# Mutations in a minibinder against oxoglutarate dehydrogenase inhibitor

The target is the oxoglutarate dehydrogenase inhibitor from Planctomycetaceae.

Target sequence: MKKLVLTSPALANSRVELTGDQLPVVLGRSKQVDITIQDELLSRQHSEIRLNDFGQFEIHDMDSTNLTIVNGHDITCHVLQTGDRIFLGDTEIAVEVLASQTEEFSEQTTREIPALPEEDEA

Starting binder sequence: SLVEEMVRVFRIYKYLKRNGSSDRELYEYYKRRFREYLRRYRNDPAFRRAQKDLVDEADEAKARRKKAAQ

Computed backbone of the complex, before any changes:
């Protein structure tokens, strides 16, 4: 199960973690969207993050006034990858996509008791 | 001024978008120019004020359409 991690000083606790069952979520200036960002240059409903049919996280621009910019490019729809930088108004959000730990150990690693190193940058 | 030019570029690309422009290259050209203004002058107070005014204008326009549709 993939996890999407968004990091920015503008987010609650500077960090939001999302799994596919929590999507779609809307980012914007409005207090009525799922992720509110206090930035006067954002549209009230600015961007949406959803899970596509292939299980990938996508960000979509919701016809925002000042655009959704990923890695310096205005986008309509973009599949998010680790290292992406999203700009909404003045707000920068760093993206990390984490795979399930069990997938990295492949099929038969079932009871790895010293799992701590795997979660600490294995 | 460059701020007035940014606003004009914004209005052109929005016009092209609204009118279902068959000239995709022209639409993308003006959208890209707007993005360049946003990136280059993101910390400039006059540009930031103009960007906020554009957001407020969009909010008002959406509110008017919603009220009229009720």
């Amino acid at each position: 199960m993939k996890k999407l991690v968004l990091t920015s000083p503008a987010l609650a606790n500077s960090r939001v973690e999302l799994t596919g069952d929590q999507l779609p979520v809307v980012l914007g200036r409005s207090k009525q969207v799922d992720i509110t960002i206090q930035d006067e240059l954002l549209s009230r409903q600015h961007s949406e993050i959803r899970l596509n049919d292939f299980g990938q996280f996508e960000i979509h621009d919701m016809d925002s006034t000042n655009l959704t910019i990923v890695n310096g490019h205005d986008i309509t729809c973009h599949v998010l990858q680790t290292g992406d930088r999203i700009f909404l108004g003045d707000t920068e959000i760093a993206v990390e996509v984490l795979a399930s730990q069990t997938e990295e150990f492949s099929e038969q690693t079932t009871r790895e008791i010293p799992a701590l190193p795997e979660e600490d940058e294995a | 001024s460059l701020v007035e030019e940014m606003v004009r570029v914004f209005r052109i690309y929005k016009y092209l978008k609204r009118n279902g422009s068959s000239d995709r290259e022209l639409y993308e050209y003006y959208k890209r120019r707007f993005r360049e203004y946003l990136r280059r002058y993101r910390n400039d107070p006059a540009f930031r004020r103009a960007q906020k005014d554009l957001v407020d204008e969009a909010d008002e326009a959406k509110a008017r359409r919603k009220k009229a549709a009720q």

All structures and binding effects are computational predictions, and none is measured experimentally.

## 1. Positions 31 and 55

The binder carrying methionine in place of Lys31 and threonine in place of Val55 is predicted to bind far less well than the starting design, which remains the baseline. Originally, Lys31 in helix 2 forms a salt bridge with target Asp74, and Val55 in helix 3 rests against target Leu41 and Thr65. The variant cannot be placed reliably, so the lost charge and the added hydroxyl are both possible causes.

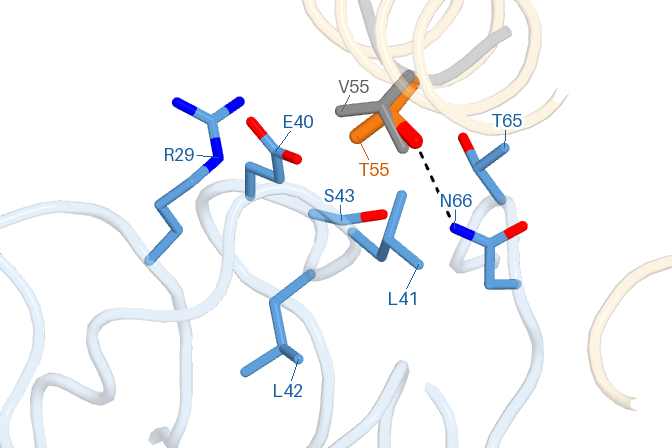
Threonine (orange) in place of Val55 (gray), near target Leu41 and Thr65 (blue). Here and below, any dashes link polar atoms that lie close in one sampled model; the text counts only contacts that most of the models share.

## 2. Positions 17 and 42

Relative to the baseline, leucine in place of Lys17 with tryptophan in place of Arg42 is predicted to disfavor complex formation. Position 17 in helix 1 trades a salt bridge with target Asp63 for contact with target Leu67. In the binder's loop, Trp42 meets target Leu41 and Gly89 and, like the arginine, hydrogen-bonds to target Asp90. Binder Lys31 also leaves target Asp74, suggesting that the added packing cannot repay the lost charge pairs.

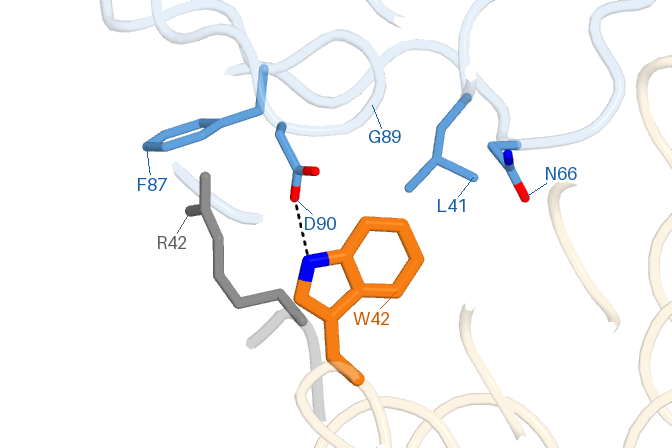
Tryptophan in place of Arg42, near target Leu41, Gly89 and Asp90.

## 3. Positions 31 and 48

As far as predicted binding goes, arginine in place of Lys31 with lysine in place of Arg48 is beneficial, and both enter the baseline. The longer Arg31 keeps its contacts with target Leu67 and Asp74, adding a salt bridge to target Asp61 and hydrogen bonds to target Thr76 and the Ile75 backbone. Lys48 in helix 3 retains the bridge to target Asp90 but loses that to Glu40. Arginine's reach may help, although neither mutation is tested alone.

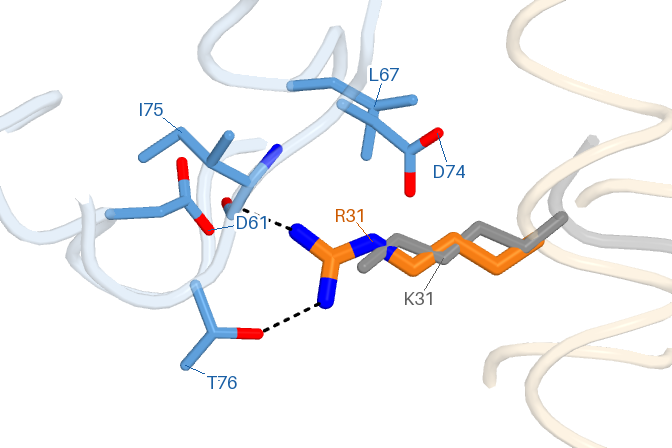
Arginine in place of Lys31, near target Asp61, Asp74, Ile75 and Thr76.

## 4. Positions 34 and 42

According to the structural model, tryptophan in place of Phe34 with leucine in place of Arg42 greatly decreases binding. Trp34 in helix 2 still lies against target Leu67 and adds a hydrogen bond to the target's Thr65 backbone, while position 42 only grazes the target before and after. The binder shifts, perhaps to accommodate the larger ring, and its Arg31 loses the bonds to target Ile75 and Thr76.

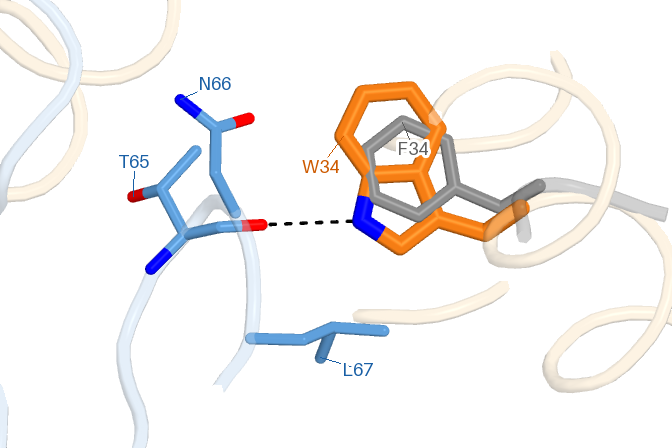
Tryptophan in place of Phe34, near target Thr65 and Leu67, with the old binder overlaid on the new pose.

## 5. Positions 10 and 34

With valine in place of Phe10 and leucine in place of Phe34, the modelled grip on the target is far looser than before. Phe10 in helix 1 sits against target Thr65, which valine scarcely reaches. Leu34 keeps contact with target Leu67, but binder Arg31 loses its bond to target Thr76. The smaller side chains may cover this target loop less fully than the rings.

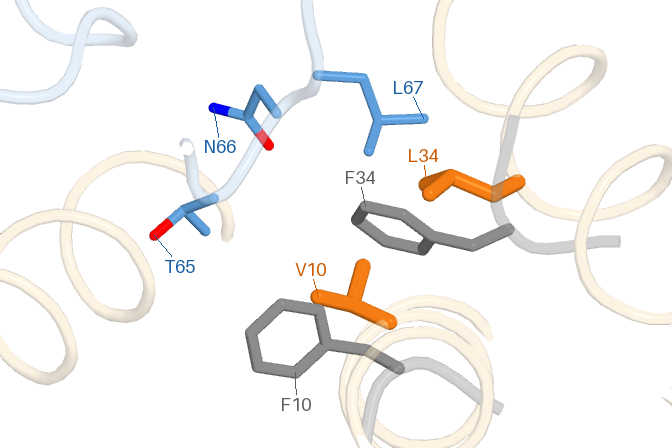
Valine in place of Phe10 and leucine in place of Phe34, near target Thr65 and Leu67.

## 6. Positions 14 and 17

The binder carrying leucine in place of Lys14 and histidine in place of Lys17 falls far short of the baseline in predicted binding. Both lysines pair with target Asp63, and the variant has no dependable bound arrangement. Leucine is nonpolar and histidine is mostly neutral, so losing positive charge beside this aspartate is a plausible cause.

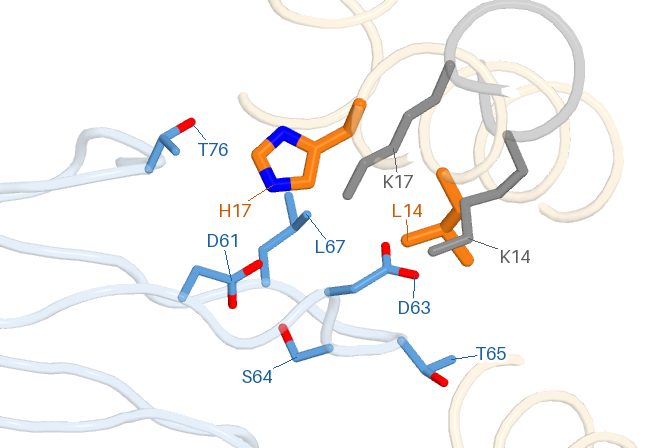
Leucine in place of Lys14 and histidine in place of Lys17, overlaid on the earlier pose near target Asp63.

## 7. Positions 10 and 34

Relative to the baseline, leucine in place of Phe10 with arginine in place of Phe34 is expected to strongly disfavor complex formation. Leu10 loses target Thr65, while Arg34 stays against target Leu67 and pairs with target Asp74. The binder moves: its Lys14 and Lys17 leave target Asp63, and its Tyr13 and Lys17 engage Asp74. The new polar contacts apparently do not replace the original arrangement.

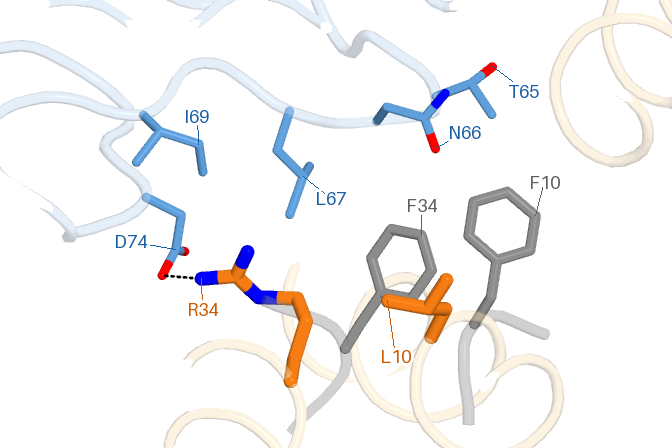
Leucine in place of Phe10 and arginine in place of Phe34, near target Thr65, Leu67 and Asp74.

## 8. Positions 31 and 68

For predicted binding, lysine in place of Arg31 with lysine in place of Ala68 is roughly neutral, and the baseline stays. Position 68 in helix 3 makes no lasting contact either way. Lys31 keeps target Leu67 and Asp74 but gives up target Asp61, Ile75 and Thr76. Those extra contacts therefore seem dispensable, which cautions against crediting them for trial 3.

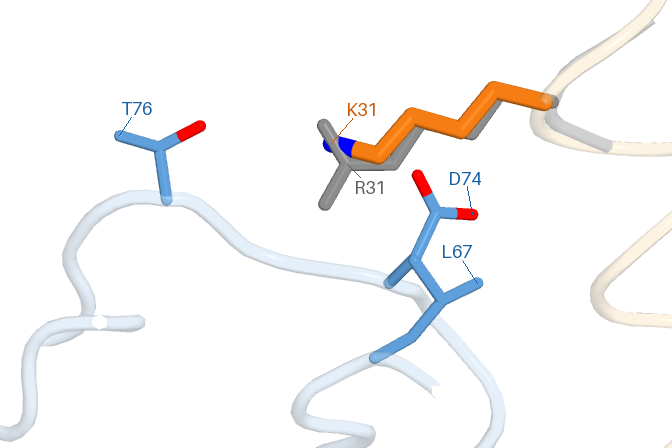
Lysine in place of Arg31, near target Leu67, Asp74 and Thr76, with the old binder overlaid on the new pose.

## 9. Positions 38 and 39

According to the structural model, isoleucine in place of Leu38 with phenylalanine in place of Arg39 increases binding, and both helix 2 mutations are carried forward. Ile38 lies against target Asn66 and Leu67 as leucine does, and neither residue at position 39 has a stable target partner here. The contacts do not explain the gain.

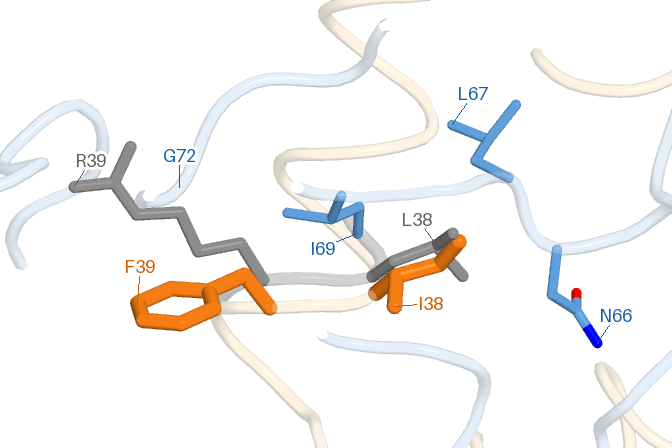
Isoleucine in place of Leu38 and phenylalanine in place of Arg39, near target Asn66, Leu67 and Ile69.

## 10. Positions 34 and 52

With histidine in place of Phe34 and leucine in place of Lys52, the predicted grip is much looser than before. In the baseline, Phe34 covers target Leu67 and Lys52 in helix 3 touches target Glu40. The variant's placement is uncertain. A more polar ring beside the leucine, or lost positive charge near the glutamate, could be responsible.

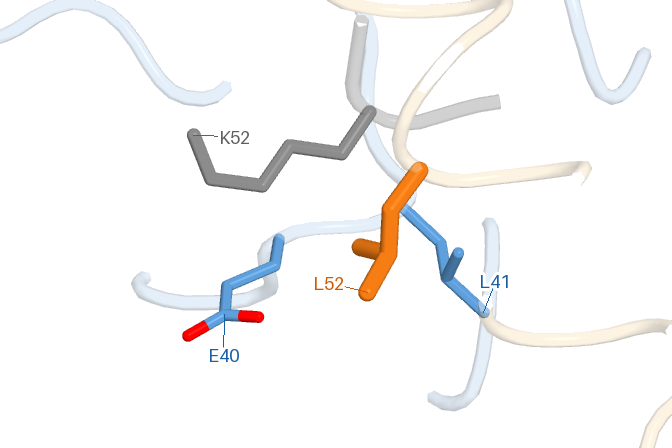
Leucine in place of Lys52, near target Glu40 and Leu41.

## 11. Positions 40 and 51

The binder carrying glutamine in place of Arg40 and glutamate in place of Gln51 underperforms the baseline in predicted binding. Position 40 has no persistent contact in either form. Glu51 in helix 3 keeps a backbone hydrogen bond to target Asn66 but loses target Leu41. Negative charge may be unwelcome in a region that includes target Glu40 and Asp90.

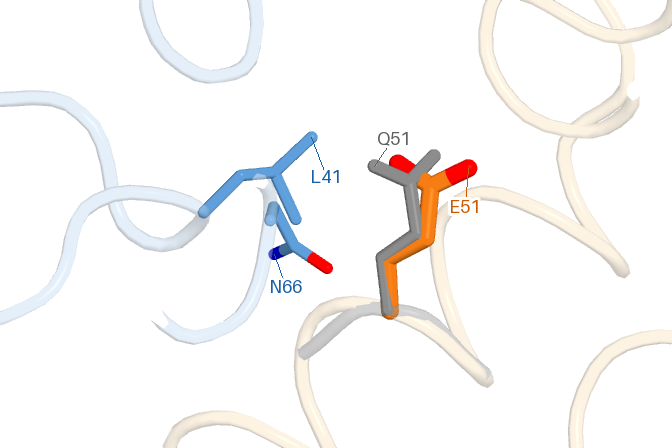
Glutamate in place of Gln51, near target Leu41 and Asn66.

## 12. Positions 39 and 51

Relative to the baseline, leucine in place of Phe39 with arginine in place of Gln51 is predicted to favor complex formation, and both are adopted. Leu39 settles against target Ile69, Gly72 and Phe87, a largely nonpolar patch that the baseline phenylalanine does not steadily engage. Arg51 retains target Leu41 and hydrogen-bonds to target Asn66 and the Gly89 backbone. Either the packing or the bonding could account for the gain.

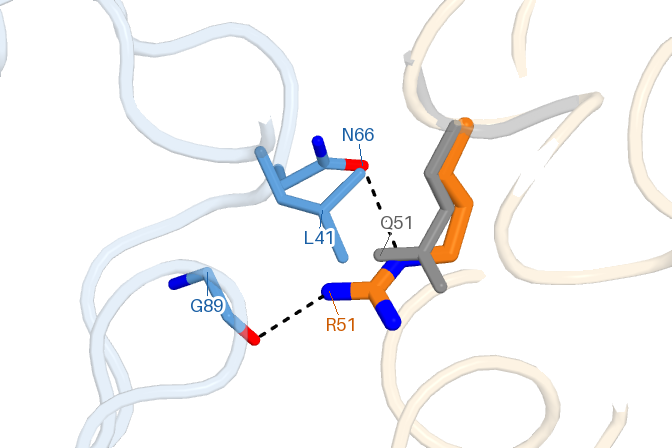
Arginine in place of Gln51, near target Leu41, Asn66 and Gly89.

## 13. Positions 19 and 55

As far as computed binding goes, glutamine in place of Asn19 with alanine in place of Val55 is detrimental. Position 19 in helix 1 has no regular target partner before or after. Ala55 still touches target Thr65 but no longer reaches target Leu41, so lost hydrophobic packing is the likelier cause.

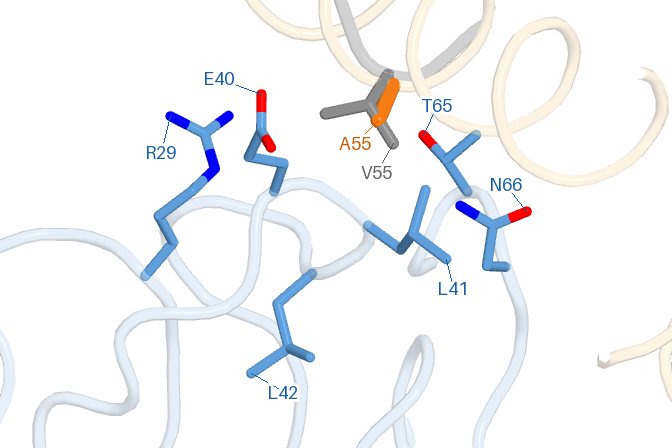
Alanine in place of Val55, near target Leu41 and Thr65.

## 14. Positions 39 and 48

In the structural model, phenylalanine in place of Leu39 with arginine in place of Lys48 decreases binding. Phe39 touches target Ile69 and Gly72 but misses Phe87, and Arg48 keeps the bridge to target Asp90 but loses target Leu41. Binder Arg51 also loses its bond to target Gly89. The larger side chains seem to fit less well despite their similar chemistry.

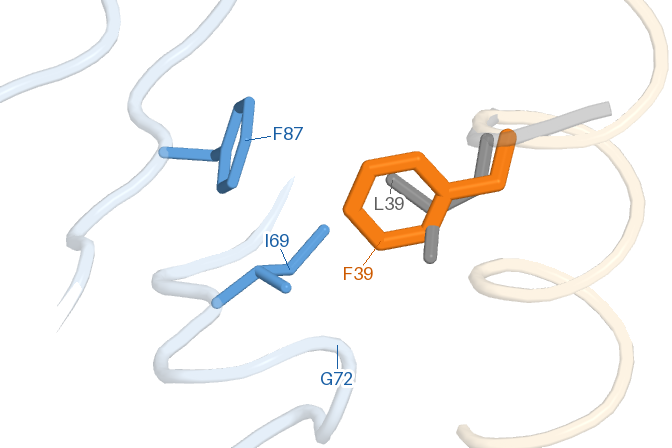
Phenylalanine in place of Leu39, near target Ile69, Gly72 and Phe87.

## 15. Positions 14 and 42

With alanine in place of Lys14 and glutamate in place of Arg42, the expected grip is far looser than before. Ala14 forfeits the salt bridge with target Asp63. Arg42 in this baseline rests on target Phe87 and pairs with target Asp90, whereas glutamate only brushes them. Both mutations make the binder less positive against an acidic surface, which probably explains the loss.

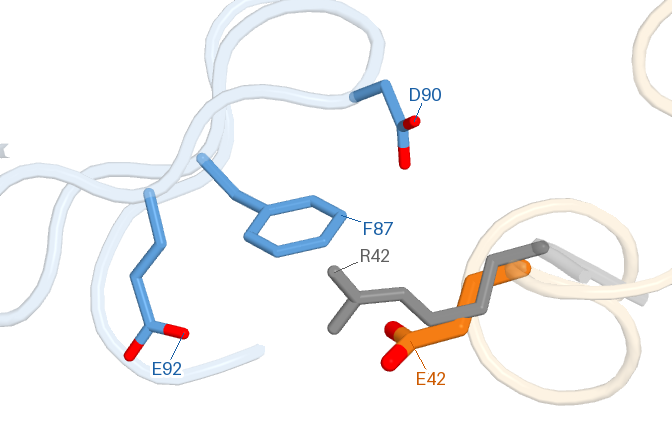
Glutamate in place of Arg42, near target Phe87, Asp90 and Glu92.

## 16. Positions 31 and 42

The binder carrying histidine in place of Arg31 and glutamine in place of Arg42 greatly underperforms the baseline in predicted binding. His31 replaces the salt bridge to target Asp74 with a hydrogen bond, and Gln42 loses the bridge to target Asp90. Packing against target Leu67 and Phe87 survives, suggesting that charge matters at one or both positions.

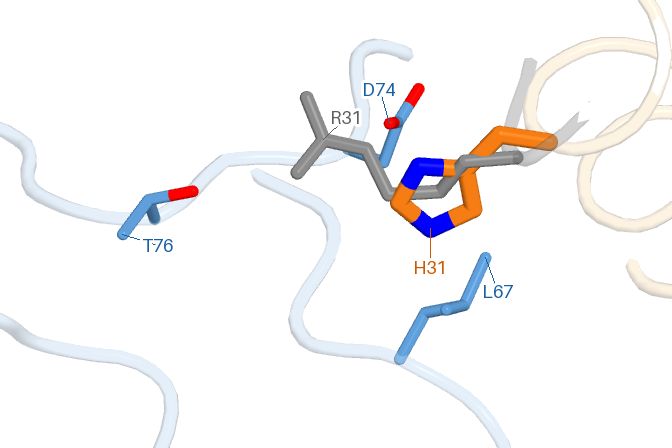
Histidine in place of Arg31, near target Leu67 and Asp74.

## 17. Positions 55 and 58

Relative to the baseline, serine in place of Val55 with leucine in place of Ala58 is predicted to disfavor complex formation. Ser55 keeps target Thr65 but, like alanine, loses target Leu41. Leu58 in helix 3 turns a glancing contact with target Thr65 into fuller packing, apparently without compensating.

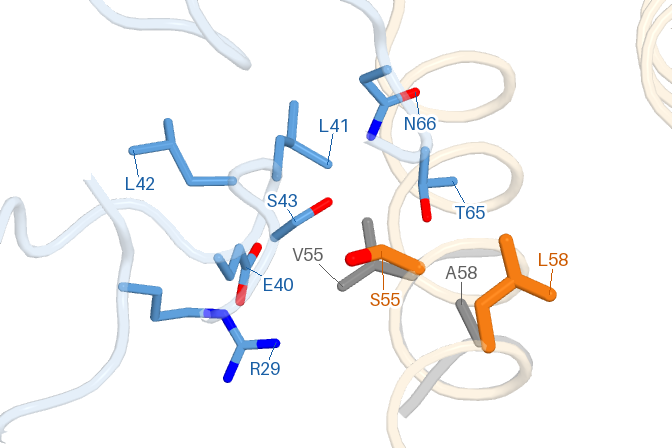
Serine in place of Val55 and leucine in place of Ala58, near target Leu41 and Thr65.

## 18. Positions 14 and 31

For computed binding, arginine in place of Lys14 with lysine in place of Arg31 is about neutral, and the baseline is retained. Arg14 preserves the salt bridge with target Asp63, and Lys31 preserves that with target Asp74. Either basic side chain appears to serve at these positions.

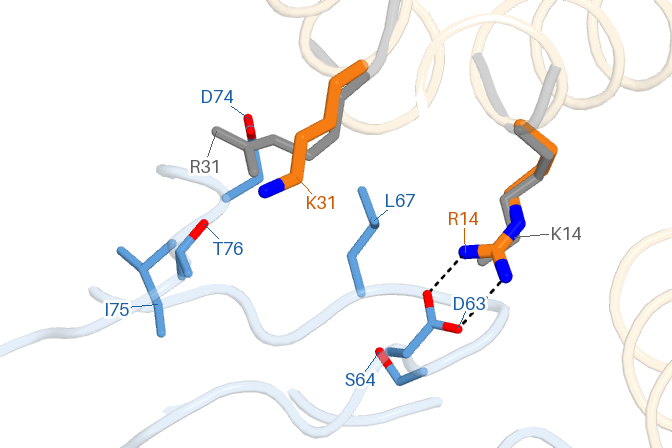
Arginine in place of Lys14 and lysine in place of Arg31, near target Asp63 and Asp74.

## 19. Positions 35 and 55

According to the structural model, valine in place of Arg35 with asparagine in place of Val55 decreases binding. Val35 in helix 2 still touches target Ile69 and Asp74, but loses the salt bridge to the latter and a hydrogen bond to the target's Gly72 backbone. Asn55 exchanges contact with target Leu41 for hydrogen bonds to the target backbone at Glu40 and Leu42. These bonds seem insufficient to offset the lost charge and packing.

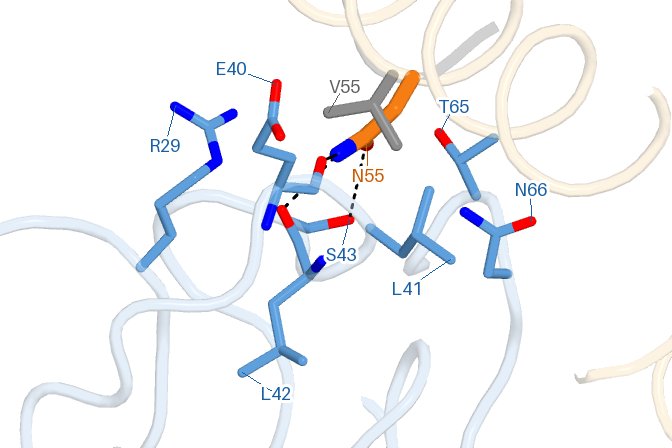
Asparagine in place of Val55, near target Glu40, Leu41 and Leu42.

## Final design and target preferences

The best design is that of trial 12, which is predicted to bind far better than the start. It carries the new residues Arg31, Ile38, Leu39, Lys48 and Arg51.

Final binder sequence: SLVEEMVRVFRIYKYLKRNGSSDRELYEYYRRRFREYILRYRNDPAFKRARKDLVDEADEAKARRKKAAQ

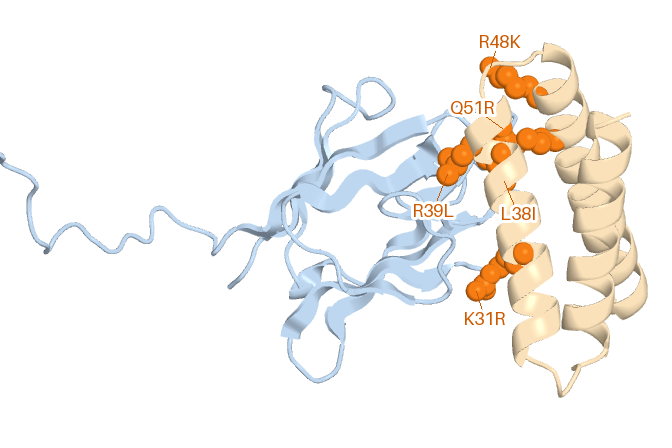
The final complex, with the target pale blue, the binder pale orange and side chains that differ from the start as orange spheres.

The predictions favor basic side chains facing the target's aspartates: binder positions 14 and 17 at Asp63, 31 and 35 at Asp74, and 42 and 48 at Asp90. Lysine and arginine appear interchangeable at 14 and 31. Binder Arg51 adds hydrogen bonds to target Asn66 and Gly89, while binder Asp59, which is never varied, pairs with target Arg29.

They also favor nonpolar side chains of suitable size: binder Phe10 on target Thr65, binder Phe34 and Ile38 on target Leu67, binder Leu39 on target Ile69 and Phe87, and binder Val55 on target Leu41. Because the mutations come in pairs, these individual preferences are inferences. The predictions argue against neutralizing the basic residues that face the aspartates, placing acids at 42 or 51, replacing Phe10 or Phe34, or making position 55 smaller or polar, even when new hydrogen bonds appear.